Q: The target is a DNA methyltransferase, with this sequence: MPQDPSHRPVPKRLRQFAKNMRHEPTDAEAAMWRLLRDRRLSSYKFRRQVPFKNYVLDFVCFDKRLVIEIDGSQHAGSQRDAVREAALFAEGFSVARYWNNDVLQQSVSVLEDILAKLAGR

The starting binder is an antibody Fv, numbered sequentially along each chain: VH: QVQLVQSGAEVKKPGSSVKVSCKASGGTLLGYYVHWVRQAPGQGLEWIGRISPSTGLINYNQKFKGRATITADKSTSTAYMELSSLRSEDTAVYYCARGHHISDYLFFYWGQGTLVTVSS VL: QIQLTQSPSSLSASVGDRVTITCSASSSVSYVYWYQQKPGKAPKAWIYYTSVLQSGVPSRFSGSGSGTDYTLTISSLQPEDFATYYCQQFSDKLWTFGGGTKVEIK

Folding the sequences together gives this model.
């Protein structure tokens, strides 16, 4: 969750990227990760902050080729474009998007929906 | 193939309510969102809201919040949309649509549409 | 809320013509989807993520664009292409559609 405040000196572009990550609804991303990490969701393995071409994906279950993204945030919207979406499709990935307030306020329903997608795939 | 079959056309008076059903066959609604979209005569398409039938998670277009109620019945693979306090400008064909496994945002399977006419 | 303006609202063209229809967003969007709708029928998903053709869509169709300006092009119009085409986008927790472009044969 919180970045260690003692680590300040990074290149300007990386500082802006890290600042954008901290400014984005990291509360919803942190909440989602707490639910998914360590195979907590029916033993499916999720990874976070997964590099994909020149993009970073929020959460990925490689076994089911399922990408989970927190949508409706400034950060998530700024990274999404047609090239990224088409590339994910071409690699056989499906994308499930959950709004940040749903993740924070309806987490059980979000998890049940993720399970239904994993089981149907 | 998934098929979405909607209930029949309705004629309603202003101030009343209408409830449209959308039943899936040949596939599942579990793990997908069902969207509701309407098309007024001579006009484009307008998103009303969506529901995940497996969990009941619902999102509405704010324009319809307070008048639209979207529900689902997992056991019958049926989604419903109820619109209350009907006005003449609610006259439209109402469609349900299911998402695709590649994207919840792609309206892929569509019902045949239900004409709702609101007239006095 | 983002508005999508399609133009033209209708057009007449001959079989074999190249047809281009546009979808302009009131502010930048990430991509659009396109739907084909024939009279009395529900829309069909046609092009997604701006440029990816749905399975079964003929290769004479193409989509392109970025930012605020998107197009659907039919390179050689065929009789079965007469329909109304709608663009769609998602932003700010709202799906919105363009007003449609009706394509008719002369």
């Amino acid at each position: 969750m919180p970045q260690d405040p003692s680590h300040r000196p990074v290149p300007k572009r990386l500082r802006q990227f890290a600042k954008n990550m901290r400014h984005e609804p990291t509360d919803a991303e942190a909440a989602m990760w707490r639910l998914l990490r360590d195979r907590r969701l029916s033993s499916y393995k999720f990874r976070r902050q997964v590099p994909f071409k020149n993009y970073v994906l929020d959460f990925v279950c490689f076994d089911k080729r399922l990408v989970i993204e927190i949508d409706g945030s400034q950060h998530a919207g700024s990274q999404r474009d047609a090239v990224r979406e088409a590339a994910l499709f071409a690699e056989g990935f499906s994308v499930a998007r959950y709004w940040n307030n749903d993740v924070l306020q309806q987490s059980v329903s979000v998890l049940e929906d993720i399970l239904a997608k994993l089981a149907g795939r | 193939q998934v098929q979405l079959v909607q209930s029949g056309a309705e004629v309603k008076k202003p101030g009343s309510s209408v409830k449209v059903s959308c039943k899936a066959s040949g596939g599942t609604l579990l793990g997908y969102y069902v969207h509701w979209v309407r098309q007024a005569p001579g006009q484009g398409l307008e998103w009303i809201g969506r529901i995940s039938p497996s969990t009941g998670l619902i999102n509405y277009n704010q324009k319809f919040k307070g008048r639209a109620t979207i529900t689902a019945d997992k056991s019958t693979s049926t989604a419903y949309m109820e619109l209350s306090s009907l006005r003449s400008e609610d006259t439209a064909v109402y469609y349900c649509a299911r998402g695709h496994h590649i994207s919840d945002y792609l309206f892929f399977y569509w019902g045949q549409g239900t004409l709702v006419t609101v007239s006095s | 809320q983002i508005q999508l303006t399609q133009s033209p609202s209708s057009l007449s063209a001959s079989v074999g013509d190249r047809v281009t229809i546009t979808c302009s967003a009131s502010s930048s969007v990430s991509y659009v989807y396109w739907y084909q709708q024939k009279p009395g029928k529900a829309p069909k998903a046609w092009i997604y993520y701006t440029s990816v053709l749905q399975s079964g869509v003929p290769s004479r169709f193409s989509g392109s664009g970025s930012g605020t300006d998107y197009t659907l092009t039919i390179s050689s119009l065929q009789p079965e292409d007469f329909a109304t085409y709608y663009c769609q986008q998602f932003s700010d927790k709202l799906w919105t559609f363009g007003g449609g472009t009706k394509v008719e044969i002369k």

How does it sit on the target?

A: All structures and binding outcomes here are computed, not measured. In CDR-H3, heavy I102 rests against target F89 and forms a backbone-to-backbone hydrogen bond with target V95. Heavy D104 makes a salt bridge with target K117, and heavy Y105 hydrogen-bonds to target D71 and W99. CDR-H2 lies along the target from D102 to D113. Light Y31 and Y49 cover the target helix at A82 and E85, while CDR-L3 gathers around target W99.

Q: What does heavy S54N+T55L+S103K do?

A: Predicted affinity falls sharply. Originally, heavy T55 lies against target S109, E112 and D113, while heavy S54 and S103 only graze the surface. The variant has no reliable placement. Each replacement is larger, so crowding is plausible, but no single mutation can be blamed.

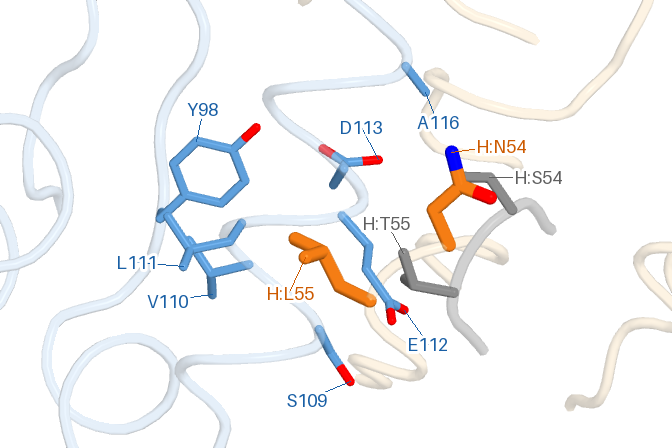
Heavy T55L and S54N are overlaid on the earlier pose near target S109, E112 and D113, with old side chains gray, new ones orange and target residues blue. Each close-up shows one of several predicted models, with close polar atoms joined by dashes; some don't hold up in repeat predictions, and the text doesn't count them.

Q: And light S30Q?

A: Predicted binding is much weaker than at the start. This CDR-L1 serine hydrogen-bonds to the backbone of target R80. Glutamine may be too long to keep that bond, though the complex is too uncertain to show it.

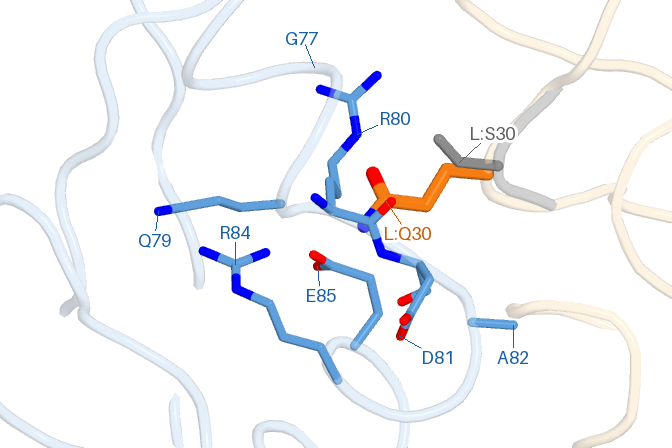
Light S30Q is overlaid on the earlier pose beside target R80, D81 and A82.

Q: What about heavy L30D+H101Y+I102F?

A: Predicted affinity rises, and this variant becomes the current lead. In CDR-H1, heavy L30 only skims target A116, whereas the aspartate hydrogen-bonds to target S6. Heavy Y101 keeps a backbone hydrogen bond with target R121 but loses the one with S94. Heavy F102 retains the contacts with target F89 and V95 and also reaches L88, F93 and S94. Its ring plausibly covers this largely hydrophobic patch better, but the gain belongs to the mutations as a group.

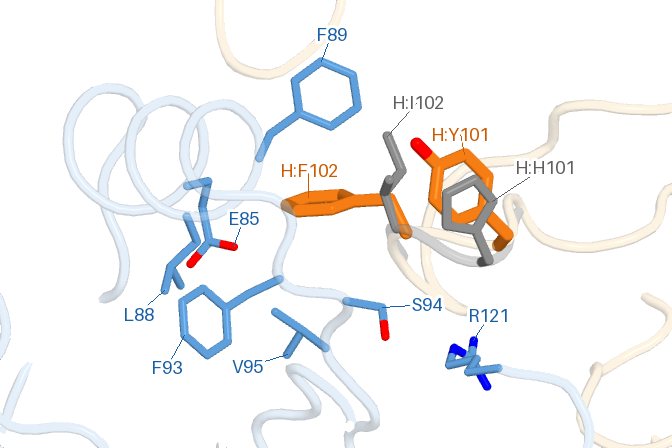
Heavy I102F and H101Y appear with target L88, F89, F93, S94, V95 and R121.

Q: How does heavy L57D fare on that background?

A: The modelled interaction gets far weaker. The CDR-H2 leucine nestles among target D102, Q106, S109 and V110, and no dependable pose emerges with aspartate. It probably sacrifices nonpolar contact while bringing a negative charge toward target D102.

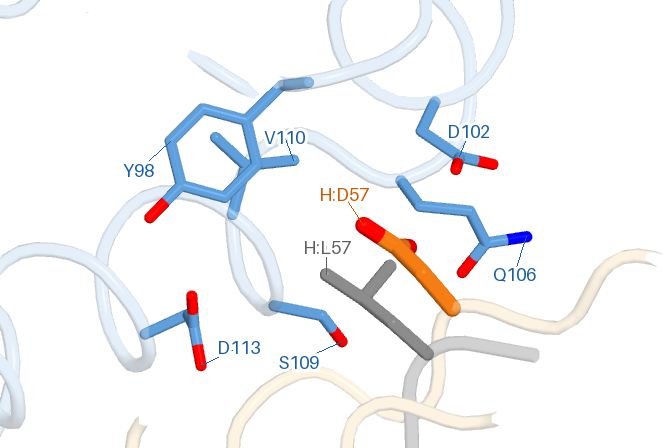
Heavy L57D is superimposed on the earlier pose among target D102, Q106, S109 and V110.

Q: What happens with heavy H100I?

A: Predicted affinity is much lower than the current lead's. This CDR-H3 histidine only brushes target F89, yet the variant cannot be placed with confidence. The contacts do not explain so large a loss.

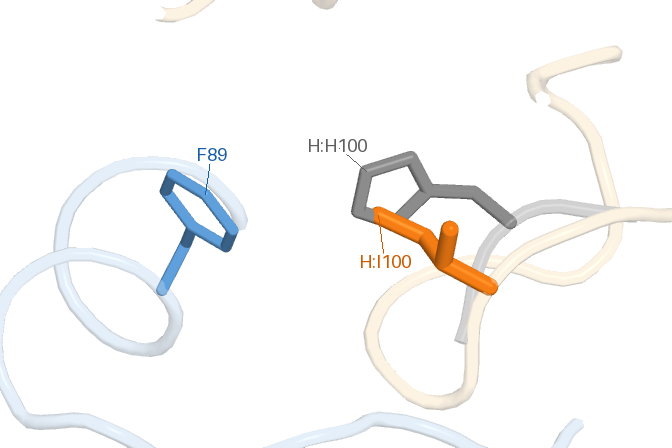
Heavy H100I is shown beside target F89.

Q: And heavy G31H+F102K with light F90W?

A: The combination is predicted to be very harmful. In the current lead, heavy G31 makes a backbone hydrogen bond with target K117, heavy F102 covers the patch around target F89, and light F90 touches target W99. The new contacts are uncertain. Charge on a hydrophobic patch could be responsible, as could added bulk at either other site.

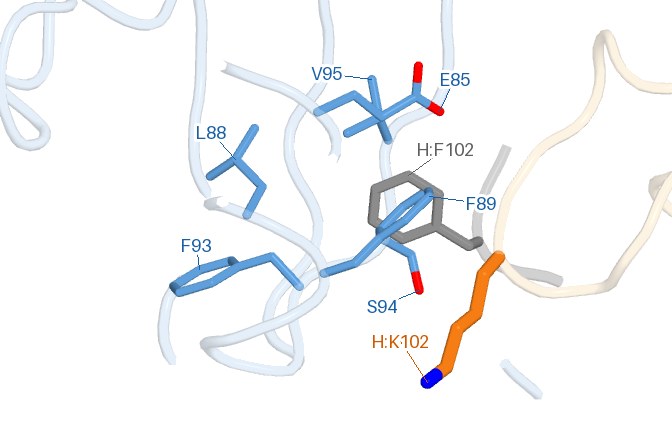
Heavy F102K is shown with target L88, F89, F93 and V95.

Q: What does heavy F102P do alone?

A: Predicted binding is far weaker, and the pose is unresolved. Proline has neither an aromatic ring nor a backbone NH, so it likely compromises both the packing around target F89 and the pairing with target V95.

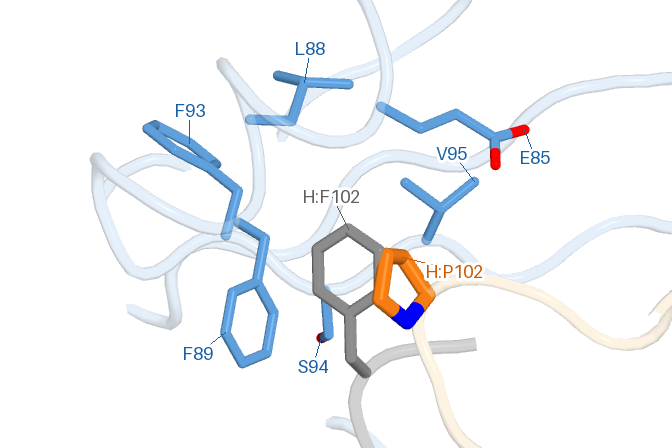
Heavy F102P appears near target F89, F93, S94 and V95.

Q: How about heavy T55N?

A: Predicted affinity falls steeply. In the current lead, the threonine has a backbone hydrogen bond with target S109 and fits against S109, E112 and D113. Asparagine yields no trustworthy arrangement. Although also polar, its amide may need more room than this helix face allows.

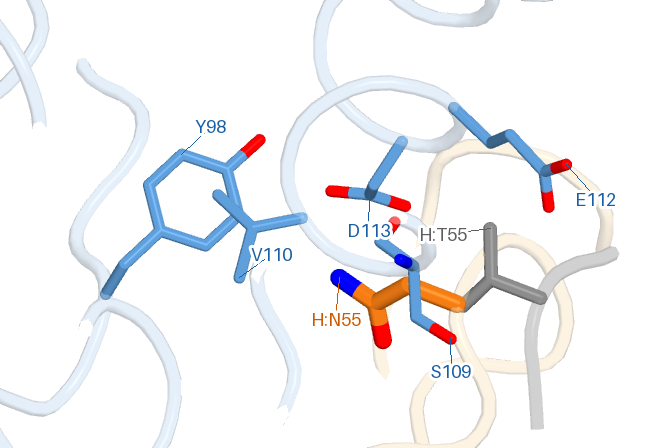
Heavy T55N is laid onto the earlier pose by target S109, E112 and D113.

Q: And light Y31L?

A: The modelled interaction gets much weaker. The tyrosine lies across target D81, A82 and E85, and with leucine the binding position is unclear. This polar surface may suit a flat ring with a hydroxyl better than a branched hydrocarbon.

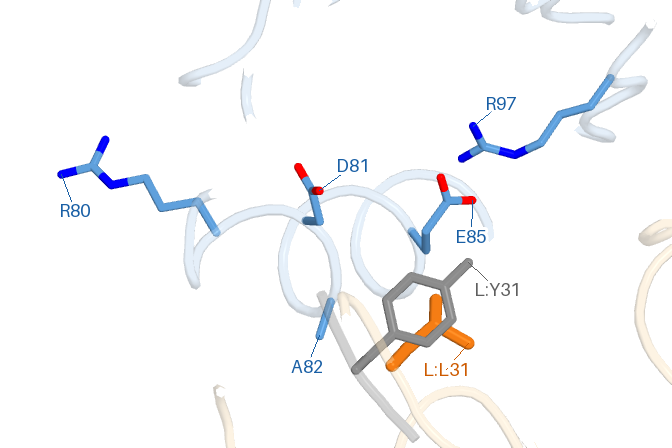
Light Y31L is drawn with target R80, D81, A82 and E85.

Q: What comes of light K93Q?

A: Predicted binding is stronger, so the mutation joins the current lead. The CDR-L3 lysine contacts target W99 and hydrogen-bonds to N100 and N101; glutamine keeps only the W99 contact. Elsewhere, light Y48 regains target F89 and heavy F102 loses target L88. The contacts offer no clear explanation, though a neutral side chain may be easier to bury here.

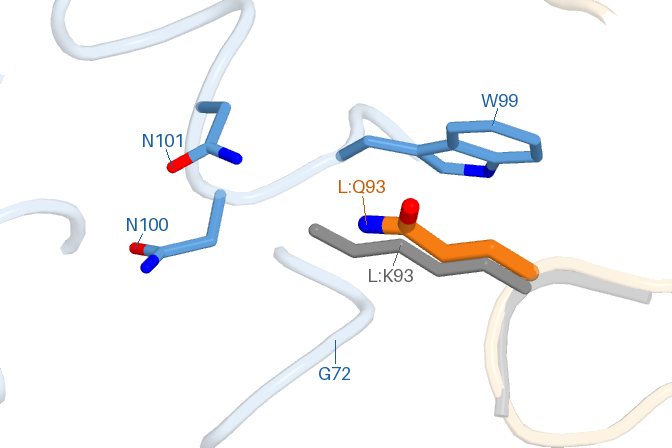
Light K93Q is shown alongside target W99, N100 and N101.

Q: What about heavy D30L, restoring the starting residue?

A: Predicted affinity is far lower, so aspartate stays. In the current lead it merely grazes target A116, without the earlier bond to target S6, yet leucine leaves the complex poorly defined. This isolates a preference for aspartate that direct contacts do not explain. Perhaps the position favors a well-hydrated side chain.

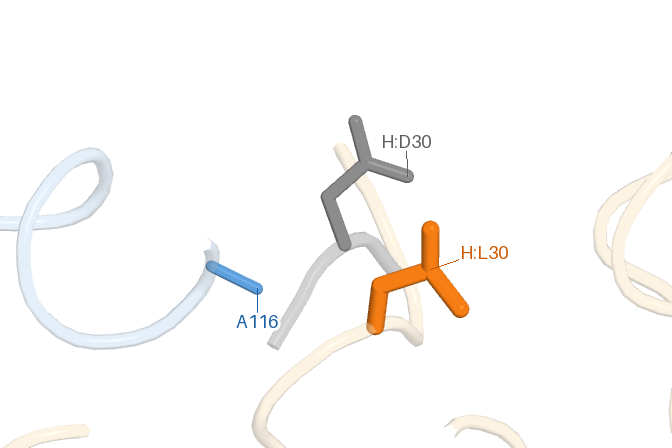
Heavy D30L appears next to target A116.

Q: And heavy F102V?

A: Predicted binding is weaker. Valine keeps the contact with target F89 and the backbone bond with V95, but loses phenylalanine's reach to target G92. Light Y48 also leaves target F89, although light Q93 gains a hydrogen bond to target N101. Preserved backbone pairing may be why the loss is milder than with proline.

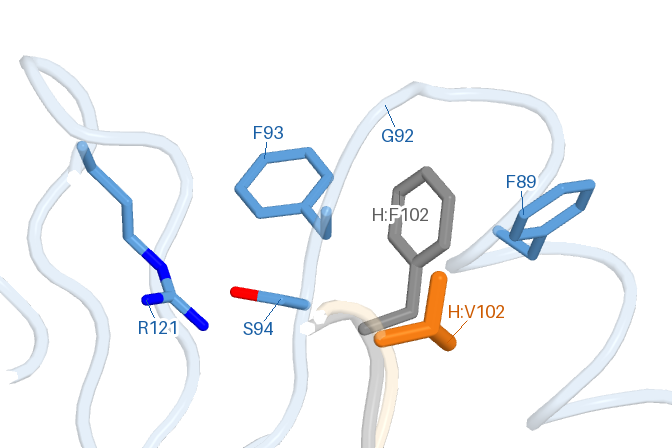
Heavy F102V is drawn with target F89, G92, F93 and S94.

Q: How does heavy D30F+S52R with light Y31H fare?

A: Predicted affinity falls a long way. Beforehand, heavy D30 and S52 lightly touch target A116 and D113 respectively, and light Y31 spans target D81, A82 and E85. Afterward, no placement is convincing. Heavy 30 and light 31 are each sensitive in other variants, but the effects here cannot be separated.

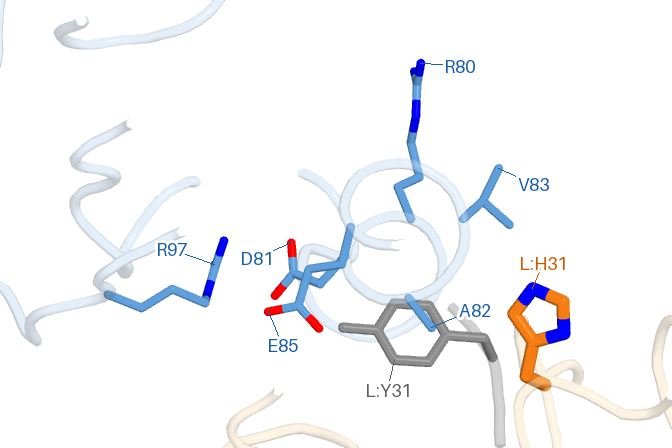
Light Y31H is shown near target R80, D81, A82 and E85.

Q: What does light W95P do?

A: It is predicted to be strongly harmful. The CDR-L3 tryptophan leans on target W99, while proline makes no persistent target contact. Heavy R50 also loses target W99, and heavy Y105 loses its hydrogen bond to target D71. New contacts from light Q93 to those target residues do not compensate, suggesting that the large ring helps organize this region.

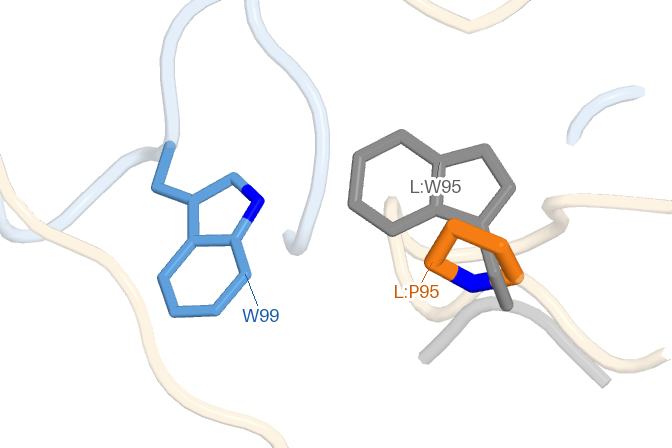
Light W95P appears beside target W99.

Q: And heavy T55S?

A: Predicted affinity is much higher, making this the current lead. Serine keeps threonine's backbone hydrogen bond with target S109 and its packing against S109, E112 and D113. Heavy L57 now reaches target Y98, while light F90 loses target D71. Dropping a methyl group may let CDR-H2 settle closer, which fits the losses in variants with larger residues here, though the contact changes are modest for such a gain.

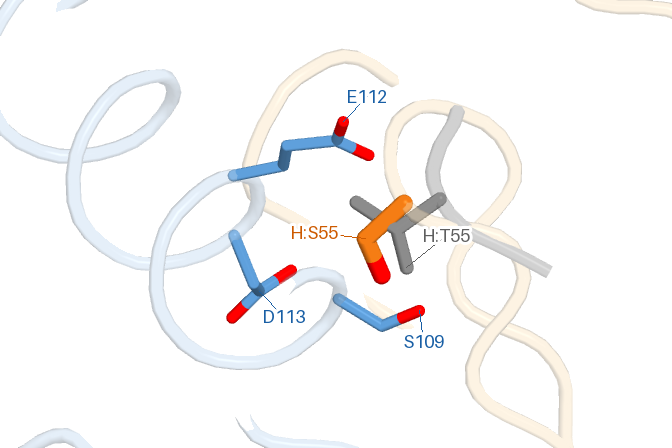
Heavy T55S is shown against target S109, E112 and D113.

Q: Which design ranks best overall?

A: The one carrying heavy L30D+T55S+H101Y+I102F and light K93Q. Its predicted binding is far stronger than the starting design's, and its interface is confidently modelled. Its sequence is: VH: QVQLVQSGAEVKKPGSSVKVSCKASGGTLDGYYVHWVRQAPGQGLEWIGRISPSSGLINYNQKFKGRATITADKSTSTAYMELSSLRSEDTAVYYCARGHYFSDYLFFYWGQGTLVTVSS VL: QIQLTQSPSSLSASVGDRVTITCSASSSVSYVYWYQQKPGKAPKAWIYYTSVLQSGVPSRFSGSGSGTDYTLTISSLQPEDFATYYCQQFSDQLWTFGGGTKVEIK

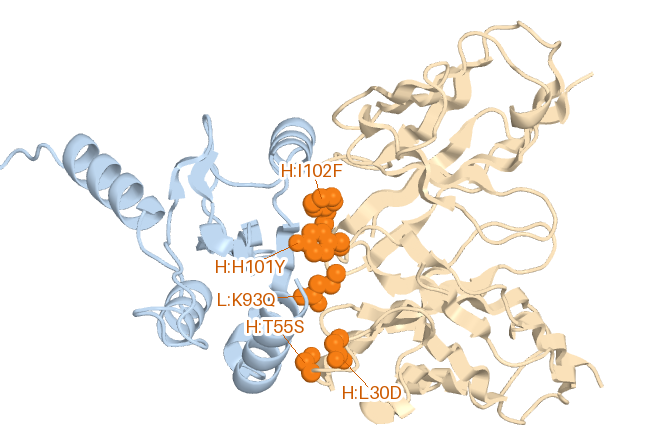
The whole final complex shows the target in pale blue, the binder in pale orange and side chains that differ from the start as orange spheres.

Q: So what does this target want from a binder?

A: The predictions favor aromatic side chains at the main contact patches: phenylalanine at heavy 102 against target F89, with its backbone paired to target V95; tryptophan at light 95 against target W99; and tyrosine at light 31 over target A82 and E85. Around target S109, they favor a small serine at heavy 55 beside a nonpolar leucine at heavy 57. Heavy D104 and Y105 supply polar anchors, though no variant tests them.

They also prefer glutamine to lysine at light 93, and favor keeping light S30, heavy D30 and heavy H100, even though those heavy residues make little contact. They argue against larger side chains at heavy 55 or light 30, negative charge at heavy 57, leucine at heavy 30 or light 31, and proline at heavy 102 or light 95.